# Nanobody replacements against a stage 0 sporulation protein A homolog

The target is a stage 0 sporulation protein A homolog from Eubacteriales, possibly a single domain of it.

Target sequence: MMKMIAVDNRPDRLTELADCLRRAFPEAEIEAFIDPGLAVQYSFKNQVDIAFTEHSMRRLDGIQVAEGIHFFRPETMIYLLTDAGVPVRKVTHKEVAGSFTRPLDAADIRKKVLYDHELWERKLRAKHTFFPSNTRSRRSEL

The binder is a 114-residue nanobody (VHH) with the starting sequence: QVQLVESGGGLVQAGGSLRLSCAASGSISSIKLTGWYRQAPGKQRELVAAIFRGDEKFYADSVKGRFTLSRDNAKNTVYLQMNSLKPEDTAVYYCNVYADGHYWGQGTQVTVSS

Predicted structure:
């Protein structure tokens, strides 16, 4: 079962994102977060395969959410959500697998995410990232 | 290319306070996060607190309200002020810096006696 999180500090956008993800991935478990700090905290204690976060938020923006999730879960694929007109440089980061511009399209998200997921898993198998005392990069694989 | 020097650990009575320091040196041009982890005997290493480059701070639930992060950018040093210490806080505390990769300190022992 693929585990996904959705992060947006605006309730209307978070609902739209969660609904879009349920259409794109009816087989996935989806946890939605209004508070970006709680989303990062969730990723520390829980498996997260894929995260979708709004780019522009107060306190923690989407890049900081991606950095925090990656810090705890380097194997998590992370996507930014943006409005039209956001420059590519603002959504191209080491911790981020890609981005989607609103309005969101479930078929487009499914297609890109499934393609990226295969490549991302190959990349992770070629590289291991550990904390010194943490014996898992993925618990089922160690 | 990054070295971390942890200090400030020791033995303290329950209810007491300690301040841990993590000083970074070397090639640290783009620190994204600095964190404190701890590992008690027989337990997995756990995150205690982290500070983002924008000064937003994250605390584990077990230490929230008792521990406080601060940063001195001129010294490339992050401090963990630990108040109201409990025997359950006894552990080796490790500093971790995330930049172009992860860098770990050697650890400093904190022992809280009853």
């Amino acid at each position: 079962m693929m585990k996904m999180i959705a992060v947006d500090n605006r309730p209307d956008r978070l609902t739209e994102l969660a609904d879009c993800l349920r259409r794109a991935f009816p087989e996935a478990e989806i946890e939605a977060f209004i508070d970006p700090g709680l989303a990062v905290q969730y990723s520390f204690k829980n498996q997260v395969d894929i995260a979708f976060t709004e780019h522009s938020m107060r306190r923690l923006d989407g890049i900081q959410v991606a950095e925090g999730i990656h810090f705890f879960r380097p194997e998590t694929m992370i996507y930014l959500l943006t409005d039209a007109g956001v420059p590519v440089r603002k959504v191209t980061h080491k911790e981020v697998a890609g981005s989607f511009t609103r309005p969101l399209d479930a078929a487009d998200i499914r297609k890109k995410v499934l393609y990226d997921h295969e490549l991302w898993e190959r990349k992770l198998r070629a590289k291991h990232t550990f904390f010194p005392s943490n014996t898992r990069s993925r618990r089922s694989e160690l | 290319q990054v070295q971390l020097v942890e200090s400030g650990g020791g033995l303290v009575q329950a209810g007491g306070s300690l301040r841990l320091s993590c000083a970074a040196s070397g090639s640290i041009s783009s620190i994204k996060l600095t964190g404190w982890y701890r590992q008690a005997p027989g337990k997995q290493r756990e995150l205690v607190a982290a500070i983002f480059r924008g000064d937003e701070k994250f605390y584990a639930d077990s230490v929230k309200g008792r521990f406080t992060l601060s940063r001195d950018n001129a010294k490339n040093t992050v401090y963990l002020q630990m108040n109201s210490l409990k025997p359950e806080d006894t552990a080796v505390y490790y500093c971790n810096v995330y930049a172009d990769g992860h860098y770990w300190g050697q650890g400093t022992q904190v022992t809280v006696s009853s």

The site on the target is mostly helical. Val40, Phe44, Leu60, Gly68, Phe71 and Phe72 offer a nonpolar surface, accompanied by charged residues such as Arg59, Glu67, Lys94 and Glu95. Numbering is sequential along each chain and follows no antibody scheme.

All structures and binding outcomes here are computed, not measured. Each candidate is built on and compared with the working design, the best so far, which at first is the starting nanobody.

## 1. F58P

Binding is evaluated for F58P, which is predicted to hurt it severely. In the working design, Phe58 of CDR2 rests against target Gln41 and Phe72. With proline, the nanobody cannot be placed reliably on the target. Proline removes the aromatic ring and a backbone hydrogen-bond donor, so lost packing or a disturbed strand could be responsible. Phe58 stays.

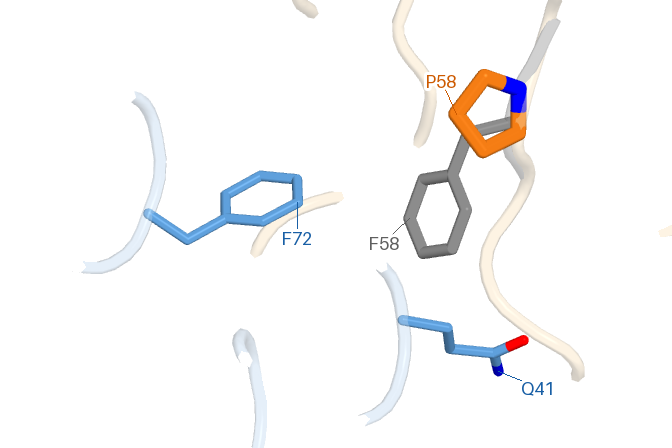
F58P laid onto the earlier design's pose, with the old side chain gray, the new one orange, and target Gln41 and Phe72 blue. The close-ups each come from a single predicted structure, whose polar contacts are dashed; only those that persist from model to model count as bonds in the text.

## 2. F58R, N96S, Y98E

In silico, F58R, N96S and Y98E together should lower affinity sharply. Besides changing Phe58, they replace two CDR3 residues: Asn96, which grazes target Phe71, and Tyr98, which lies against target His70 and Phe71 and hydrogen-bonds to His70 and Glu95. No dependable complex emerges. Trading aromatic rings for charges probably suits this surface poorly, although no single replacement can be blamed. None is kept.

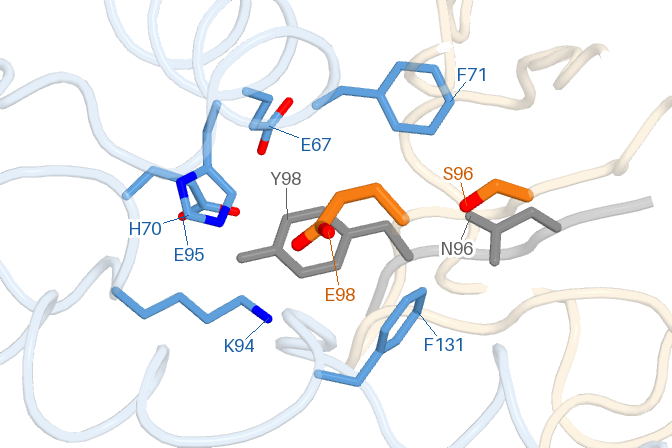
Y98E and N96S near target Glu67, His70, Phe71, Lys94 and Glu95.

## 3. L33V, R53N, G101S

The variant with L33V, R53N and G101S is expected to bind about as well as the working design. Binder Leu33 spans target Glu67, Gly68 and Phe71, whereas the shorter valine reaches only Phe71. Binder Arg53 forms a salt bridge with target Glu67, which asparagine merely brushes. Position 101 stays at the fringe of target Lys94.

The nanobody also shifts, and the contacts do not explain why these losses cost so little. The working design is unchanged.

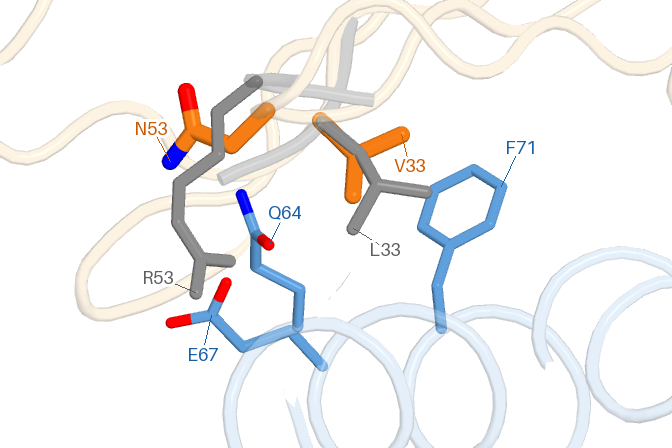
L33V and R53N with target Gln64, Glu67 and Phe71, the old binder laid onto the new pose.

## 4. F58N

Computationally, the binder carrying F58N binds less well than the working design. Its placement is uncertain, leaving no new contacts to interpret. A small polar amide is probably a poor substitute for a phenyl ring against target Gln41 and Phe72. Since asparagine lacks proline's backbone restrictions, this suggests that the side chain itself matters. Phe58 is retained.

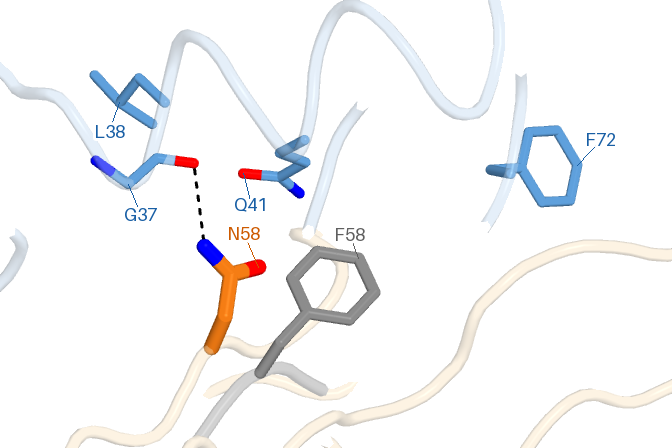
F58N beside target Gly37, Leu38, Gln41 and Phe72.

## 5. K32Q, Y98I, H102S

The candidate with K32Q, Y98I and H102S is predicted to be strongly affinity-lowering. Before the change, binder Lys32 forms a salt bridge with target Glu95, binder Tyr98 hydrogen-bonds to the same glutamate, and binder His102 leans on target Phe71. Afterward, no credible binding arrangement appears. Losing both the charge and the hydroxyl that engage Glu95 is a plausible cause, but the effects cannot be separated. The candidate is dropped.

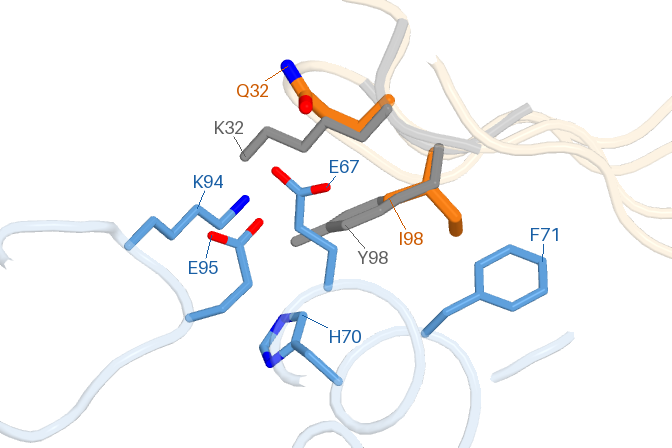
Y98I and K32Q laid onto the earlier design's pose, near target Glu67, His70, Phe71 and Glu95.

## 6. F58W

Modelled binding is neither helped nor hurt by F58W. Tryptophan keeps the contact with target Gln41 and meets target Phe44 in place of Phe72. The nanobody moves, and its Tyr98 loses the hydrogen bond to target His70. Position 58 appears to accept another aromatic ring without profiting from the extra size, so phenylalanine stays.

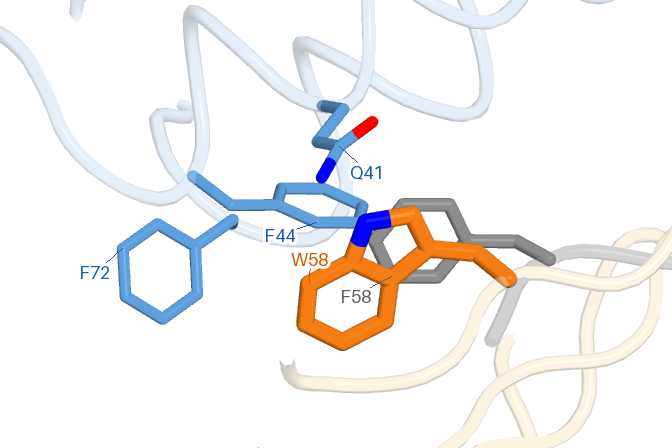
F58W with target Gln41, Phe44 and Phe72.

## 7. F52R

In silico, F52R should lower affinity greatly. Phe52 of CDR2 sits against target Val40, Leu60, Gln64 and Gly68, and the arginine variant yields no trustworthy complex. This largely nonpolar patch probably offers little compensation for stripping water from a charged guanidinium group. The replacement is discarded.

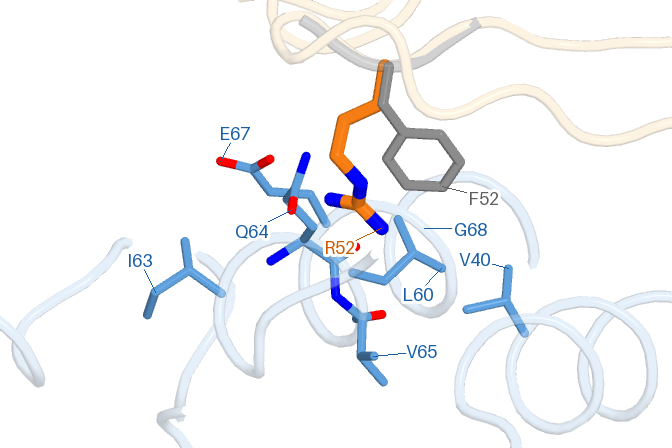
F52R laid onto the earlier design's pose, among target Val40, Leu60, Gln64 and Gly68.

## 8. G54S

The G54S variant is predicted to bind about as tightly as the working design. Gly54 of CDR2 skims target Gln64, and serine adds only glancing contact with target Arg59 and Leu60. The pose changes, bringing binder Trp104 against target Arg139. A small polar side chain seems tolerable at this edge of the interface, but it is not adopted.

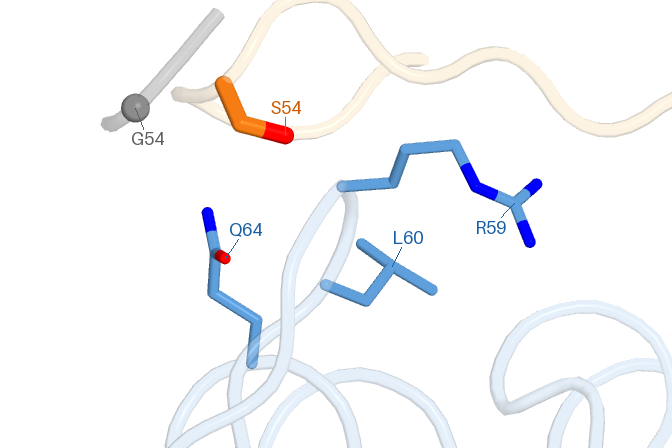
G54S near target Arg59, Leu60 and Gln64.

## 9. E56T

Computed binding for E56T compares unfavorably with the working design. Glu56 of CDR2 pairs with target Arg59 and lies against target Leu60. Threonine preserves the Leu60 contact but has no charge to sustain the salt bridge, which likely explains the decline. Glu56 stays.

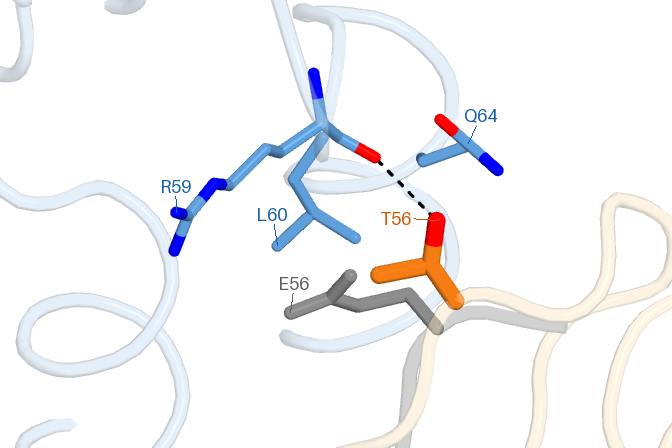
E56T beside target Arg59, Leu60 and Gln64.

## 10. F52L

F52L is predicted to be strongly affinity-enhancing. Where phenylalanine meets target Val40, Leu60, Gln64 and Gly68, leucine packs only against Leu60. Binder Tyr98 also loses its hydrogen bond to target His70, so the contacts alone do not account for the gain.

One possibility is that leucine fits more easily against the helix while keeping the nonpolar character that arginine lacks. This candidate becomes the working design.

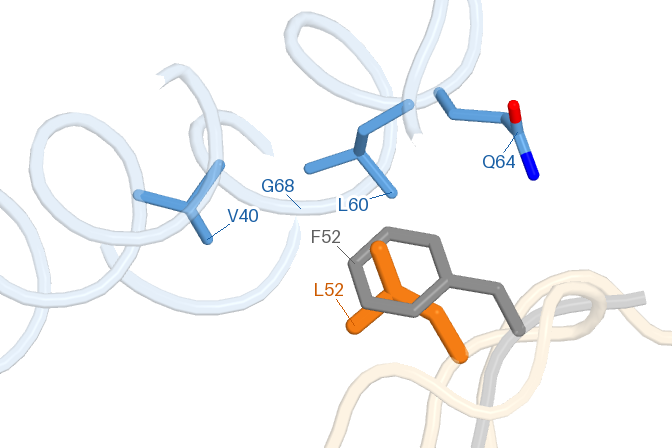
F52L with target Val40, Leu60, Gln64 and Gly68.

## 11. G101S

Binding is evaluated for G101S, which makes no appreciable difference to the prediction. Glycine and serine at this CDR3 position both make only marginal contact with target Lys94, so the added hydroxyl seems to find no useful partner. The working design keeps Gly101.

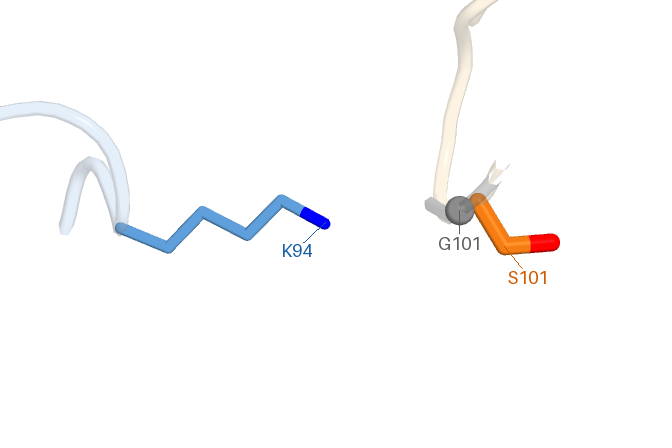
G101S next to target Lys94.

## 12. R53Q, G54L, H102D

In silico, R53Q, G54L and H102D should reduce affinity substantially. Binder Gln53 gives up arginine's salt bridge to target Glu67, instead touching target Leu60 and hydrogen-bonding to the Gln64 backbone. Binder Leu54 only brushes target Arg59 and Leu60, and binder Asp102 loses histidine's contact with target Phe71.

As the nanobody shifts, its Lys32 switches salt-bridge partners from target Glu95 to Glu67, and its Glu56 loses the bridge to target Arg59. This disturbed charge pairing may contribute, though the responsible replacement is unclear. All three are set aside.

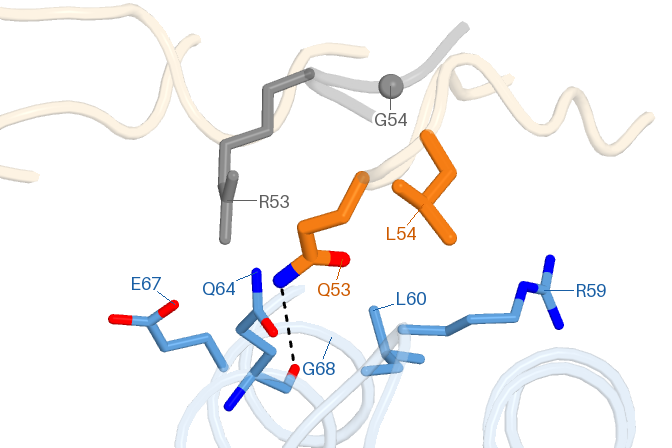
R53Q and G54L with target Arg59, Leu60, Gln64 and Glu67, the old binder laid onto the new pose.

## 13. L33A, E56M, H102D

The variant with L33A, E56M and H102D is expected to bind about as well as the working design. Binder Ala33 retains only the contact with target Phe71. Binder Met56 stays against target Leu60 without the Arg59 salt bridge, while binder Asp102 leaves Phe71 and pairs with target Arg138.

In the altered pose, binder Ala50 and Leu52 reach Phe71 as binder Tyr37 loses it, and Leu52 also meets target Gly68. These gains may offset the missing Arg59 bridge, whose loss seemed costly in E56T. The candidate is not carried forward.

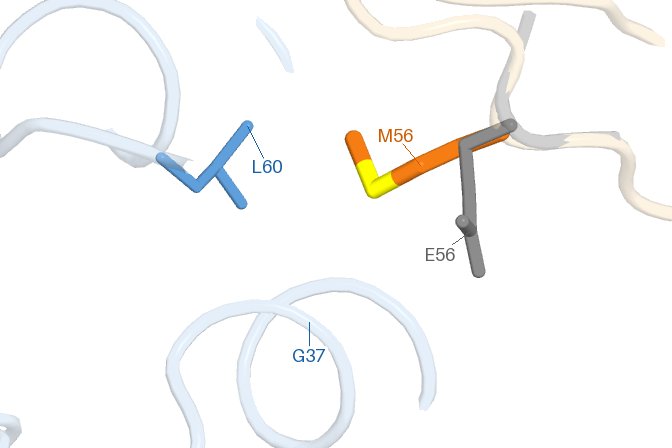
E56M near target Gly37 and Leu60, the old binder laid onto the new pose.

## 14. G54L

Computationally, the binder carrying G54L binds far less favorably than the working design. Leucine settles against target Gln64, which glycine only skims, and binder Arg53 loses its own contact with that residue. Given that serine was tolerated earlier, the likelier problem is bulk that crowds the neighboring arginine or strains the loop. This may also bear on candidate 12. Gly54 stays.

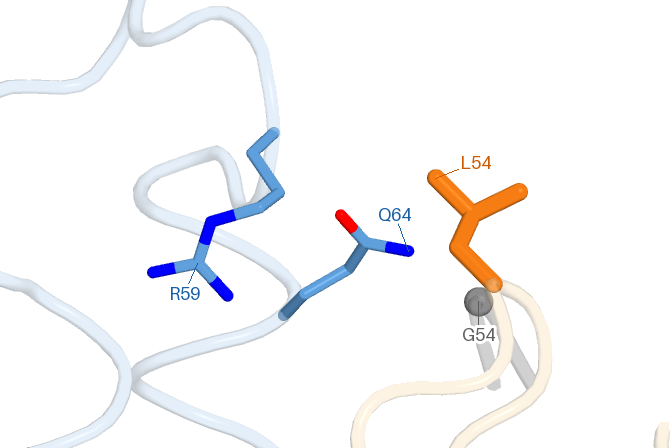
G54L beside target Arg59 and Gln64.

## 15. L33D, Y59S, G101F

The combination of L33D, Y59S and G101F is predicted to be severely affinity-lowering. In the working design, Leu33 lies against target Glu67, Gly68 and Phe71, while binder Tyr59 and Gly101 hardly reach target Phe44 and Lys94, respectively. The variant has no reliable placement. An aspartate between a glutamate and a phenyl ring could suffer both repulsion and poor solvation, but the other replacements may matter too. None is retained.

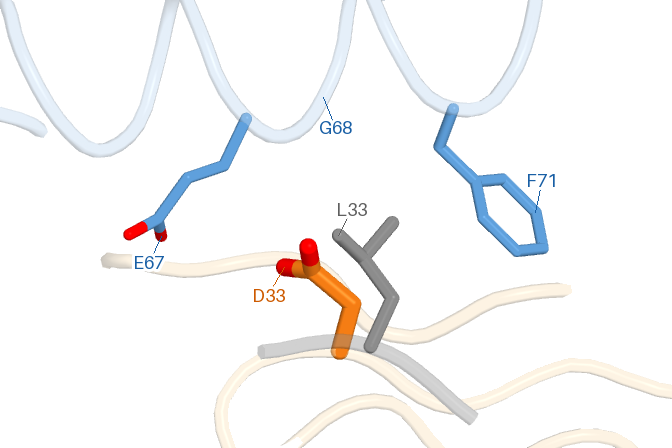
L33D laid onto the earlier design's pose, with target Glu67, Gly68 and Phe71.

## 16. L33A, N96K, H102D

Binding is evaluated for L33A, N96K and H102D, which together are predicted to help it. Binder Ala33 keeps only target Phe71 as a partner. Binder Lys96 packs against that ring, which asparagine only grazed, plausibly through its long aliphatic stem. Binder Asp102 gives up Phe71 and has no consistent target contact.

Elsewhere, binder Ala50 gains Phe71 as Tyr37 loses it, Leu52 reaches target Gly68, and Arg53 adds packing against target Glu67. Candidate 13 shares L33A and H102D, which points toward Lys96, the retained Glu56 or both, without isolating either. All three replacements enter the working design.

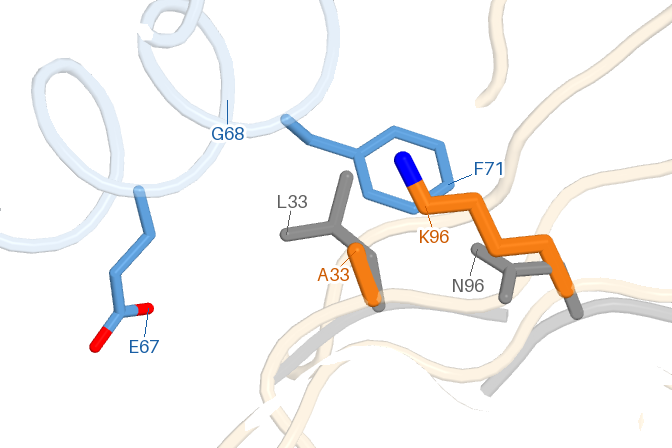
L33A and N96K with target Glu67, Gly68 and Phe71.

## 17. E56W, F58V, K96W

In silico, E56W, F58V and K96W should lower affinity steeply. In the working design, Glu56 pairs with target Arg59, Phe58 covers target Val40, Gln41 and Phe72, and Lys96 lies against target Phe71. No convincing complex forms after the change. The result fits the earlier declines on removing the ring at position 58, though the lost charges and bulky tryptophans could also contribute. The working design stands.

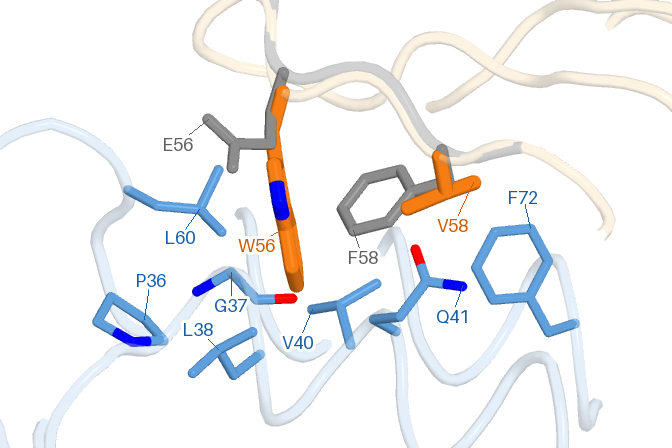
F58V and E56W laid onto the earlier design's pose, near target Val40, Gln41, Leu60 and Phe72.

## 18. G35R

The G35R variant is predicted to bind much less tightly than the working design. Gly35 of CDR1 scarcely reaches target Phe71, whereas arginine presses against it and hydrogen-bonds to its backbone. Meanwhile, binder Leu47, Ala50 and Arg53 lose their packing against target Phe72, Phe71 and Glu67, respectively. The long side chain seems to gain its own contacts at the expense of the surrounding fit. Gly35 stays.

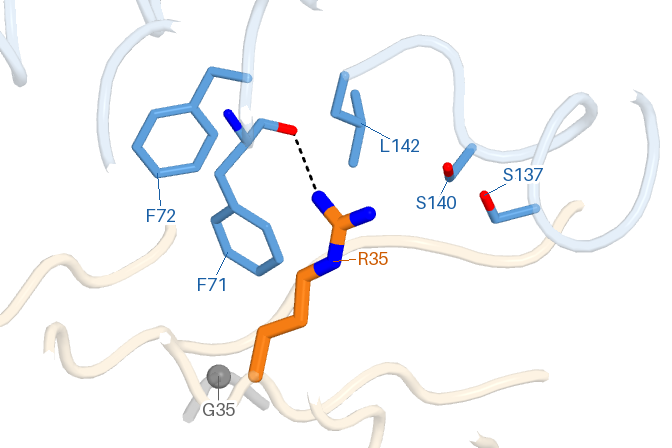
G35R with target Phe71, Phe72, Ser137, Ser140 and Leu142.

## The resulting design

The best design overall is candidate 16, which carries L33A, F52L, N96K and H102D. It is predicted to bind far better than the starting nanobody, and its interface is modelled with confidence.

Final sequence: QVQLVESGGGLVQAGGSLRLSCAASGSISSIKATGWYRQAPGKQRELVAAILRGDEKFYADSVKGRFTLSRDNAKNTVYLQMNSLKPEDTAVYYCKVYADGDYWGQGTQVTVSS

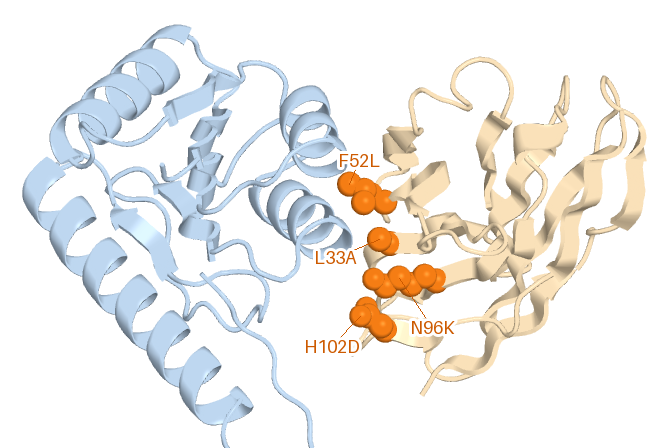
The whole final complex, with the target pale blue, the binder pale orange, and the side chains from L33A, F52L, N96K and H102D as orange spheres.

## What this target wants from a binder

The predictions favor close, uncrowded packing over the target's phenylalanines. Binder Ala33, Ala50, Lys96 and Tyr98 surround target Phe71, while framework Leu47 meets target Phe44 and Phe72. Binder position 58 does best with an aromatic ring against target Gln41 and a nearby phenylalanine. At binder position 52, near target Gly68, leucine is strongly preferred over phenylalanine or arginine. Ala33, Lys96 and Asp102 are supported only as a set.

Around this core, the favored design pairs binder Lys32 with target Glu95, Arg53 with target Glu67, Glu56 with target Arg59, and Asp61 with target Lys45. Binder Tyr98 and Asp100 add hydrogen bonds to target Glu95 and Lys94, respectively. Among these, only Glu56 is supported by a single replacement, and the bridges at 53 and 56 can each be lost in some combinations without a net predicted cost.

The predictions argue against proline or asparagine at binder position 58, arginine at 52, and bulky side chains in place of Gly35 or Gly54, even when they add contacts. Combinations that remove Tyr98 or put aspartate at 33 also fare poorly, although those effects are not isolated.